Scientist: The target is an EthD domain-containing protein: MVKFTILLRKRADLSHDEFVTYHKTKHAPLFISLPEVQQHVRRYVQCHSLPIALPGMPPQAYDGITELWFDNEAAMGQVFMSERYLALVRPDEAKFLDMGGCGFLVCSENPVL

The starting binder is an antibody Fv: VH: QVQLQESGPGLVKPSETLSLTCTVSGFSSSWYLYHWVRQAPGKGLEWLGVIGFGMLAKYNTPFTSRLTISVDTSKNQFSLKLSSVTAADTAVYYCARSFTVPIDHWGQGTLVTVSS VL: EIVLTQSPDFQSVTPKEKVTITCRASQSVDNVLHWYQQKPDQSPKLLIKHASTLDSGIPSRFSGSGSGTDFTLTINSLEAEDAATYYCQQSKSYPYTFGQGTKLEIK

Computed backbone of the complex, before any changes:
């Protein structure tokens, strides 16, 4: 099991609400409509930042997180290198994300609780 | 501001392995896909393959047995190895980049001649 | 594999004229077809993406149209620097393929 985590930074010209609405109502349905996604993605969770300032902490650096679970790296490649993903999903990401400001991790999980 | 630069030997003997490296300035992102494309003298462009997420590569059908594309993230480089070369593999080799499906950045190209 | 056939292979053209280059795909590529310009001794350069969208910095005299199997690159009011070889390329399906090229020369 591998987890792909994307640290999301919205386009500067979108409000937070516009970003969240697009991510939830346009991007997510598009992504899950792909046969490759249905076959290989085991879990998909979107996180969106809350308007919370934590005393003594810097401002939140990202607007959200995307979390995707795959059986292995090969399954991840079957989605992200697929013809449908590259032609349909990748261009849609540019409509609401500052792609240069996004980060990612490919990781394993260690449940502690 | 992205730049791609091919490097490697310009002359390779028949039956040996052609090995090229592409150095990418700003190779800090894995969002991009990296391609090799070649052009035989006086001929058109031929797509060889691409490498992307999960180090997964896709190859053009004639090359599936001879071609390997790999990535060295510590050096901001990706590489091409083409085994069992013949004179038909003489070409200018381009490394290139795409964010989505159009190839938006190209290296300057390097001529590789296959000759004894 | 999707074969792209361009027409013409070669054309000698006069400045200020309108030039039309066609690309025909052996099966539908939807709009996932791109056009590249290659000047002599230079790397290819992306002109048009997704059949009709000009890439950033490309002069407006270039335009693209079509979908499915039939595509057209148009150069309105040709300029001397447009002398080059033009390629269509599909990325709808692996393997990606290029047309054979159309060479434009200035009279």
């Amino acid at each position: 099991m591998v987890k792909f985590t994307i640290l999301l930074r919205k386009r500067a010209d979108l409000s937070h609400d516009e970003f969240v609405t697009y991510h939830k109502t346009k991007h997510a349905p598009l992504f899950i409509s792909l046969p490759e996604v249905q076959q290989h993605v085991r879990r998909y969770v979107q996180c969106h930042s809350l308007p919370i300032a934590l005393p003594g902490m810097p401002p939140q650096a990202y607007d959200g997180i995307t979390e995707l679970w795959f059986d292995n790296e090969a399954a991840m490649g079957q989605v992200f290198m697929s013809e449908r993903y590259l032609a349909l999903v990748r261009p849609d990401e540019a409509k609401f994300l500052d792609m240069g400001g996004c980060g990612f991790l490919v990781c394993s999980e260690n449940p502690v609780l | 501001q992205v730049q791609l630069q091919e490097s490697g030997p310009g002359l390779v003997k028949p039956s040996e392995t052609l090995s090229l490296t592409c150095t990418v300035s700003g190779f800090s992102s894995s969002w991009y896909l990296y391609h090799w494309v070649r052009q035989a003298p006086g001929k058109g462009l031929e797509w060889l393959g691409v490498i992307g997420f999960g180090m997964l590569a896709k190859y053009n059908t004639p090359f599936t047995s001879r071609l390997t594309i790999s990535v060295d993230t510590s050096k901001n480089q990706f590489s091409l190895k083409l085994s069992s070369v013949t004179a038909a593999d003489t070409a200018v080799y381009y490394c290139a980049r795409s964010f989505t499906v159009p190839i938006d950045h190209w290296g300057q190209g390097t001529l590789v001649t296959v000759s004894s | 594999e999707i074969v792209l056939t361009q027409s013409p292979d070669f054309q000698s053209v006069t400045p200020k004229e309108k030039v039309t280059i066609t690309c025909r795909a052996s099966q539908s590529v939807d709009n996932v077809l791109h056009w590249y310009q290659q000047k002599p001794d230079q790397s290819p350069k992306l002109l048009i993406k997704h059949a009709s969208t000009l890439d950033s910095g490309i002069p407006s005299r270039f335009s693209g149209s079509g979908s499915g199997t039939d595509f057209t690159l148009t150069i309105n009011s040709l300029e001397a620097e447009d002398a080059a070889t033009y390629y269509c390329q599909q990325s709808k399906s692996y393997p990606y393929t290029f047309g054979q090229g159309t060479k434009l020369e200035i009279k």

Where do they meet?

Colleague: On a largely hydrophobic surface, where the target's helices present Phe80, Met81, Leu86, Arg90 and Met99 and its strands supply Phe4, Ile6 and Phe104. The VH loops make most of the contact. Binder residues carry a VH or VL label, unlabelled ones are the target's, and numbering runs sequentially along each chain. Every structure and outcome here is a computed prediction, untested by experiment.

Scientist: Neither VH Tyr32 nor VH Met55 keeps steady contact with the target. Would ordering VH Tyr32 to Phe with VH Met55 to Ile give me a better binder?

Colleague: Yes, a far better one is predicted, and both substitutions carry forward. VH Ile55 meets Glu73 and Val106, while VH Phe32 makes no lasting contact. VH Trp31 gains Glu93 and Leu97 and VH Phe27 reaches Gly100, though VL Tyr94 loses Glu83. The loops may settle better, but neither substitution can take sole credit.

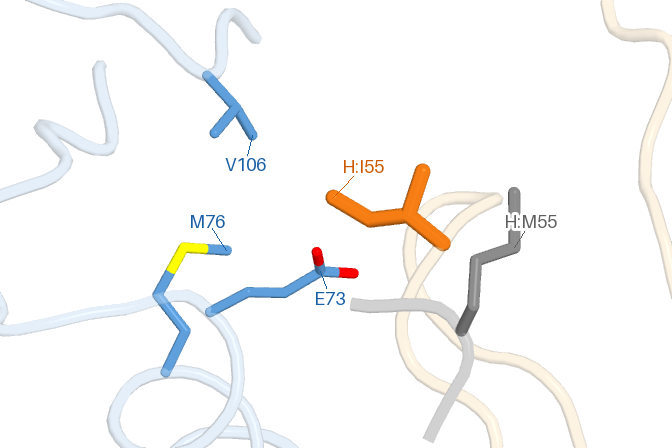
VH Met55 to Ile near Glu73, Met76 and Val106, with the old side chain gray, the new one orange and target residues blue. The close-ups each come from a single predicted structure, whose polar contacts are dashed; the text goes by what most predictions agree on, which may be fewer bonds.

Scientist: What would you expect from VH Gly52 to His with VH Phe53 to Pro? The glycine grazes Met81, and the phenylalanine lies against Phe4, Phe80 and Phe104.

Colleague: Expect much weaker binding, likely. VH His52 rests on Met81, but VH Pro53 only brushes Phe104. Removing a ring from that aromatic cluster is the probable cost, and proline may also distort the loop.

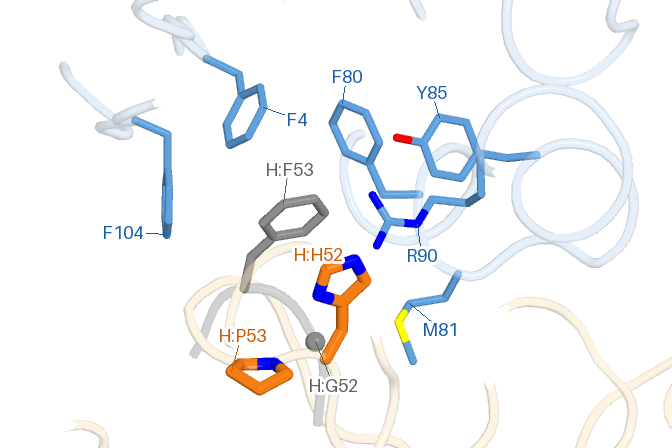
VH Gly52 to His and VH Phe53 to Pro, with Phe4, Phe80, Met81 and Phe104.

Scientist: Does VH Phe53 to Arg, in that same aromatic cluster, strengthen the hold?

Colleague: No, predicted binding gets weaker. The arginine keeps Phe4 and Phe80 and hydrogen-bonds to Tyr85, but loses Phe104 and sits near Arg90. Repulsion between the positive charges and poorer packing plausibly outweigh the new bond.

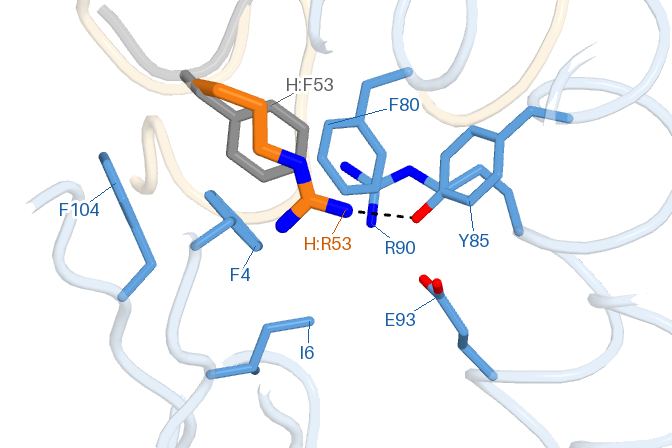
VH Phe53 to Arg among Phe4, Phe80, Tyr85, Arg90 and Phe104.

Scientist: VH Val50 touches Met81. Would VH Val50 to Tyr give me a better binder?

Colleague: No, a far worse one is predicted. The complex has no reliable modelled arrangement, so contacts cannot explain it. Tyrosine may simply be too bulky here.

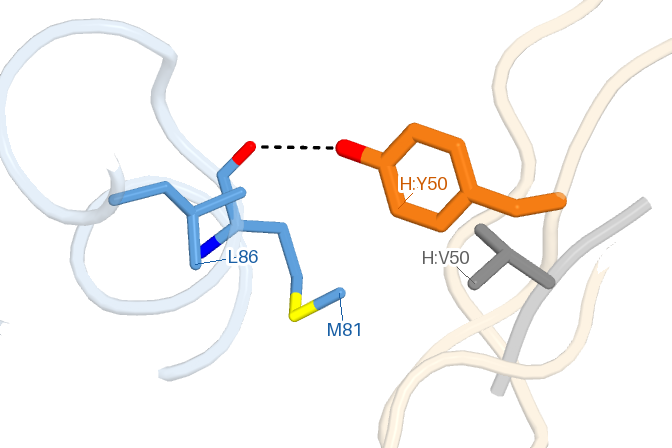
VH Val50 to Tyr beside Met81 and Leu86.

Scientist: What about VH Trp31 to Met with VL Tyr94 to Trp? VH Trp31 nestles among Ile6, Arg90, Glu93, Leu97, Met99, Cys102 and Phe104. It hydrogen-bonds to the Met99 backbone, and its own backbone bonds to Arg90. VL Tyr94 touches Met81 and bonds to that residue's backbone.

Colleague: Expect roughly unchanged binding, so neither is kept. VL Trp94 preserves the Met81 interactions, while VH Met31 retains only the backbone bond to Arg90. VH Phe53 trades Phe4 and Phe104 for Met81 and Arg90. The contacts don't readily explain why so much lost packing is tolerated.

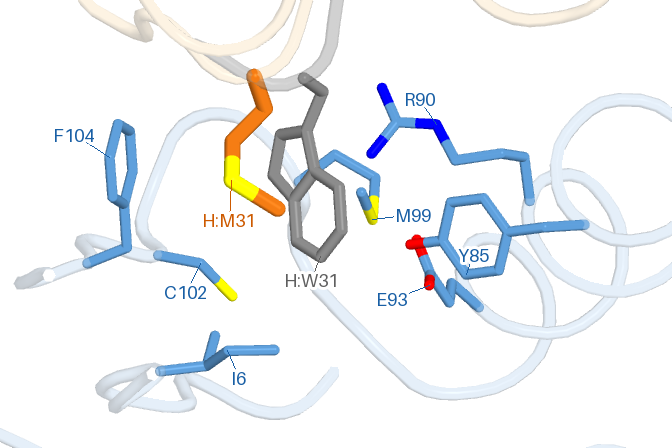
VH Trp31 to Met, with Ile6, Arg90, Glu93, Met99, Cys102 and Phe104.

Scientist: Does VH Gly52 to Leu strengthen the hold, where the glycine only skims Met81?

Colleague: Yes, it strengthens predicted binding and joins the best design so far. VH Leu52 presses against Phe80 and Met81, although VH Leu33 and VH Val50 give up Met81. It probably fills hydrophobic space that glycine leaves empty.

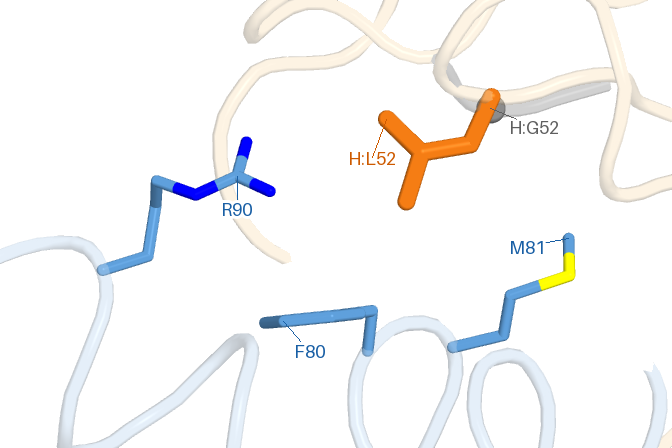
VH Gly52 to Leu next to Phe80, Met81 and Arg90.

Scientist: VH Leu56 lies along Met76, Gly77, Phe80 and Met81. Would ordering VH Leu56 to Ser improve on what I have?

Colleague: No, the prediction is a far worse binder. Serine hardly reaches Met81, and VH Phe53 loses Phe104. A small polar side chain seems unable to cover this greasy stretch of helix.

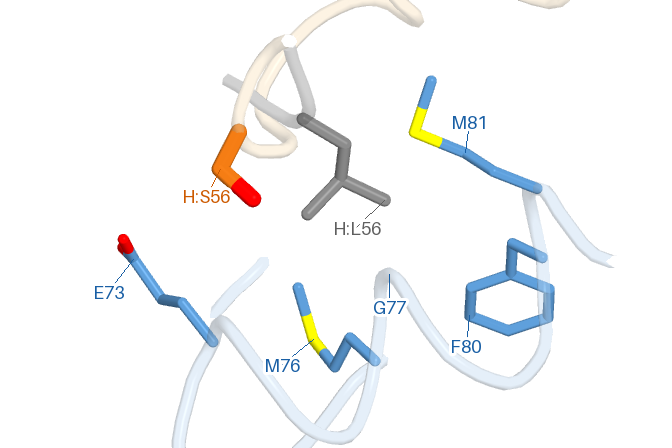
VH Leu56 to Ser alongside Met76, Gly77, Phe80 and Met81.

Scientist: What would you expect from VH Trp31 to Leu with VH Thr100 to Ile? The tryptophan fills its pocket around Met99, and the threonine touches Arg90 and Pro91.

Colleague: Expect much weaker binding. VH Leu31 keeps just the backbone bond to Arg90, and VH Ile100 touches only Pro91. Lost packing at either position could be responsible; this round cannot separate them.

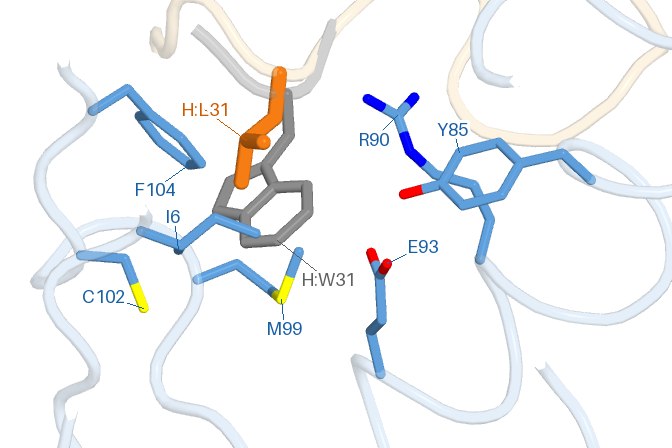
VH Trp31 to Leu amid Ile6, Arg90, Glu93, Met99, Cys102 and Phe104.

Scientist: Does binding tighten if VH Thr100 to Ile comes with VH Leu33 to Met instead? That leucine rests on Leu86.

Colleague: No, computed binding gets far weaker. VH Met33 still meets Leu86, while VH Ile100 again lacks the Arg90 contact. Suspicion falls on the shared isoleucine, though it is not isolated.

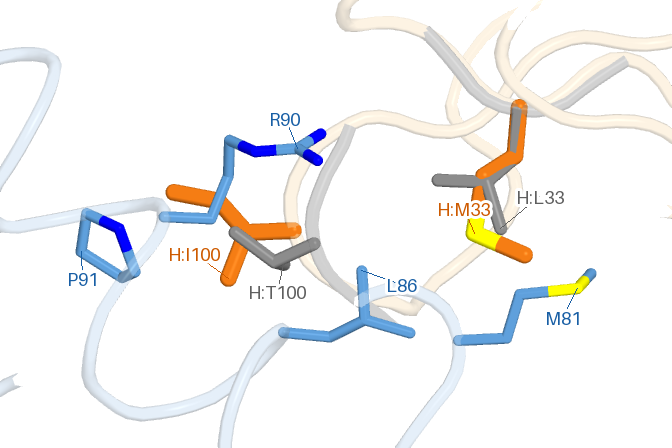
VH Thr100 to Ile and VH Leu33 to Met, with Met81, Leu86, Arg90 and Pro91.

Scientist: Would VH Leu52 to Phe with VH Phe99 to Asp be a better binder to order? The leucine covers Phe80 and Met81. VH Phe99 contacts Arg90, Ala94 and Met99, and its backbone bonds to Arg90.

Colleague: No, it is predicted to be far worse. VH Phe52 keeps the same partners, while VH Asp99 exchanges the old interactions for a salt bridge with Arg90. That charge pair probably cannot repay the lost nonpolar contact, though the larger VH Phe52 may also contribute.

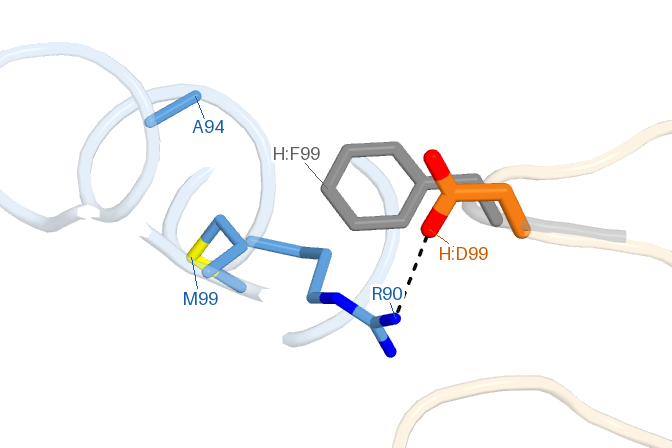
VH Phe99 to Asp facing Arg90, Ala94 and Met99.

Scientist: What should happen with VH Trp31 to Glu, in the Met99 pocket, plus VH Thr100 to Met, against Arg90 and Pro91?

Colleague: Expect far weaker binding, likely. No dependable binding geometry emerges, so any explanation is tentative. Burying a negative charge in a mostly hydrophobic pocket near Glu93 could be costly.

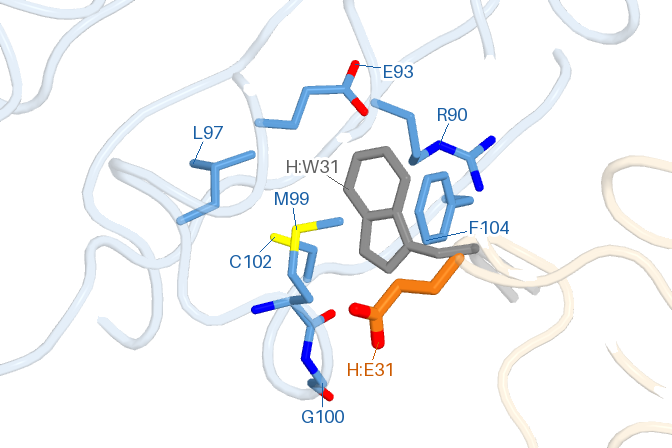
VH Trp31 to Glu, laid onto the earlier design's pose, with Arg90, Glu93, Leu97, Met99 and Phe104.

Scientist: VH Ala57 makes only glancing contact with Met81. Does VH Ala57 to Tyr strengthen the hold?

Colleague: No, predicted binding stays roughly where it is, and alanine remains. Tyrosine engages Met81 just as faintly, so its extra bulk apparently finds nothing useful to cover.

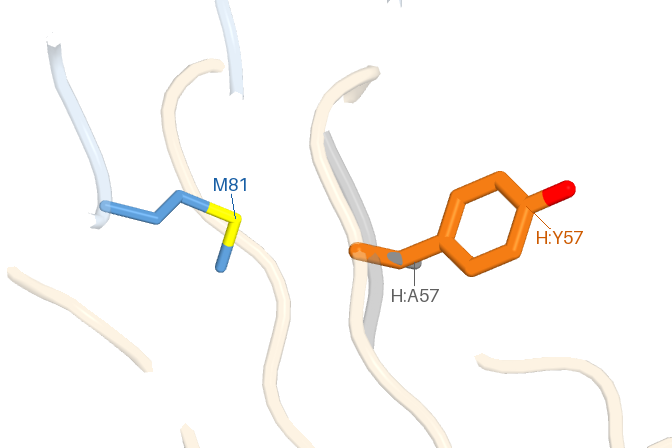
VH Ala57 to Tyr near Met81.

Scientist: Would I get a better binder from VH Trp31 to Met with VH Leu52 to His? The present residues occupy the Met99 pocket and the Phe80 and Met81 patch, respectively.

Colleague: No, an equivalent one is predicted, and neither is adopted. VH Met31 touches Met99, Cys102 and Phe104 and keeps its backbone bond. VH His52 retains the leucine's partners and adds hydrogen bonds to Arg90 and the Phe80 backbone, while VH Ser29 bonds to the Met99 backbone. These gains may offset losing the tryptophan.

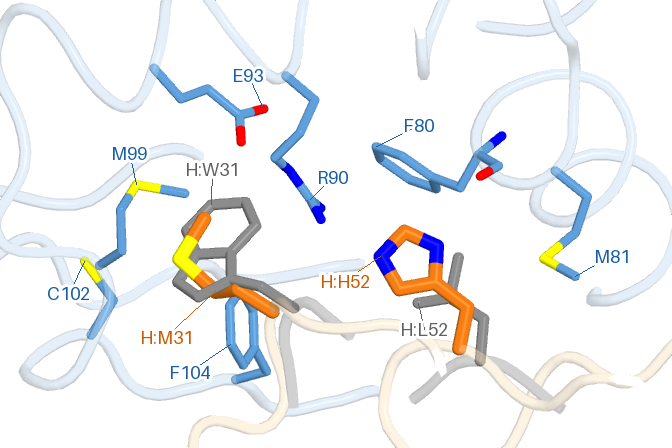
VH Trp31 to Met and VH Leu52 to His, with Phe80, Met81, Arg90, Met99, Cys102 and Phe104.

Scientist: What would you expect from VH Ser30 to Leu with VH Val101 to Leu? The serine touches Phe104, and the valine touches Leu86 and Ala87.

Colleague: Expect stronger binding, probably, and both enter the best design so far. VH Leu30 stays on Phe104, and VH Leu101 keeps its partners while extending to Glu83. Each may bury more surface, but their shares are unknown.

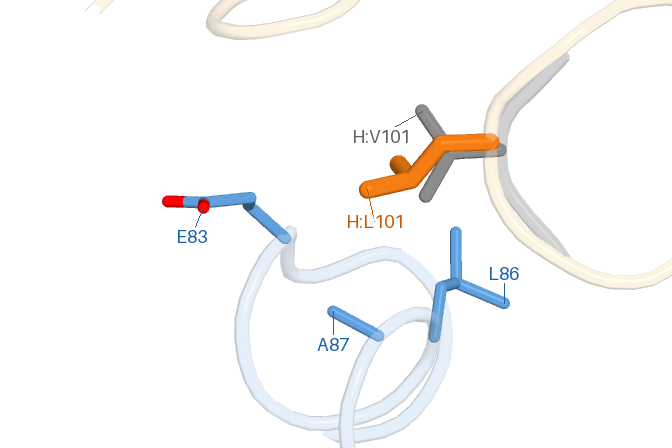
VH Val101 to Leu beside Glu83, Leu86 and Ala87.

Scientist: Does VH Leu56 to Tyr with VH Thr100 to Val tighten the grip? The leucine lines the helix from Met76 to Met81, and the threonine meets Arg90 and Pro91.

Colleague: No, modelled binding gets weaker. VH Tyr56 reaches Glu73 and hydrogen-bonds to its backbone, but leaves Phe80. VH Val100 keeps the threonine's contacts, while VH Trp31 gains Phe4 and loses Glu93 and Leu97. The larger ring may shift the binder, or the threonine hydroxyl may matter.

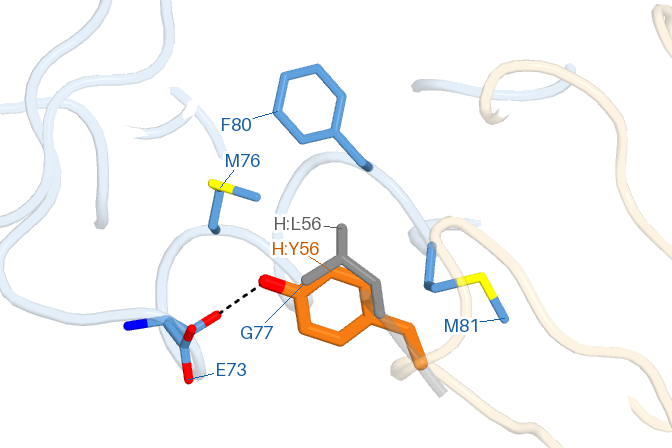
VH Leu56 to Tyr along Glu73, Met76, Gly77, Phe80 and Met81.

Scientist: VH Leu33 sits against Leu86, which VL Tyr96 just brushes. Would ordering VH Leu33 to His with VL Tyr96 to Thr give me something better?

Colleague: No, something far worse is predicted. VH His33 still touches Leu86, and VL Thr96 has no persistent contact. That modest change hardly explains the drop. Histidine may be too polar here, or the tyrosine may support neighbouring loops.

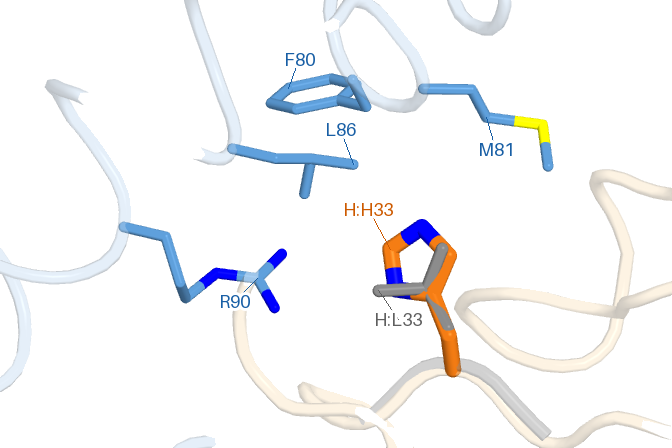
VH Leu33 to His, with Phe80, Met81, Leu86 and Arg90.

Scientist: What do you expect of VH Phe27 to Met with VH Leu52 to Ile? The phenylalanine lies on Met99 and Gly100, and the leucine on Phe80 and Met81.

Colleague: Expect roughly unchanged binding, so neither carries forward. VH Met27 has no steady partner, and VH Ile52 keeps only Met81. The lost contacts appear dispensable in this combination.

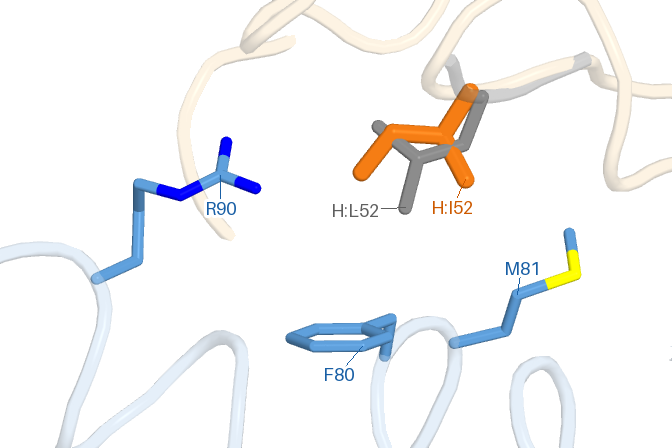
VH Leu52 to Ile near Phe80, Met81 and Arg90.

Scientist: Which design is best overall?

Colleague: The one combining VH Ser30 to Leu, VH Tyr32 to Phe, VH Gly52 to Leu, VH Met55 to Ile and VH Val101 to Leu: VH: QVQLQESGPGLVKPSETLSLTCTVSGFSSLWFLYHWVRQAPGKGLEWLGVILFGILAKYNTPFTSRLTISVDTSKNQFSLKLSSVTAADTAVYYCARSFTLPIDHWGQGTLVTVSS VL: EIVLTQSPDFQSVTPKEKVTITCRASQSVDNVLHWYQQKPDQSPKLLIKHASTLDSGIPSRFSGSGSGTDFTLTINSLEAEDAATYYCQQSKSYPYTFGQGTKLEIK

It is predicted to bind far better than the start. Its confidently modelled interface includes a salt bridge from VL Lys92 to Glu83, though VH Ile55 is no longer among the steady contacts.

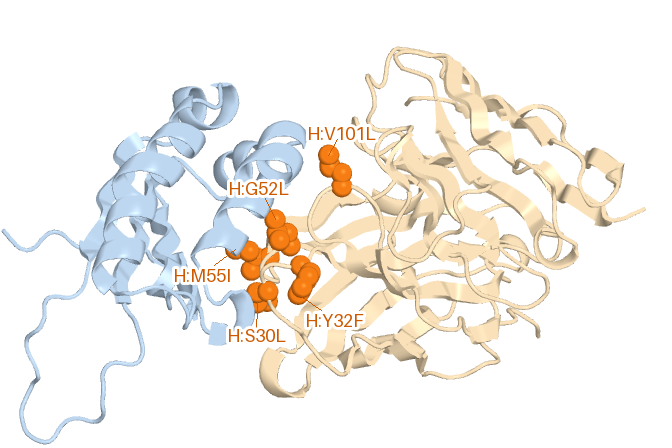
The whole final complex, with the target pale blue, the binder pale orange and side chains that differ from the start as orange spheres.

Scientist: So what does this target want from a binder?

Colleague: The predictions favor hydrophobic side chains sized to their sites. VH Phe53 serves the aromatic cluster, VH Leu56 the helix around Phe80, and VH Phe99 the surface by Arg90. VH Trp31 fills the Met99 pocket, where methionine is tolerated in the pairings tried. Around these, they favor leucine over glycine at VH position 52, leucines together at VH positions 30 and 101, and keeping VH Leu33 on Leu86.

They argue against positive charge at VH position 53, a small polar residue at VH position 56 and a bulky ring at VH position 50. With less certainty, because the substitutions come in pairs, they also discourage proline at VH position 53, acids at VH positions 31 and 99, and replacing VH Thr100. In these predictions, trading nonpolar packing for a new hydrogen bond or salt bridge at best breaks even.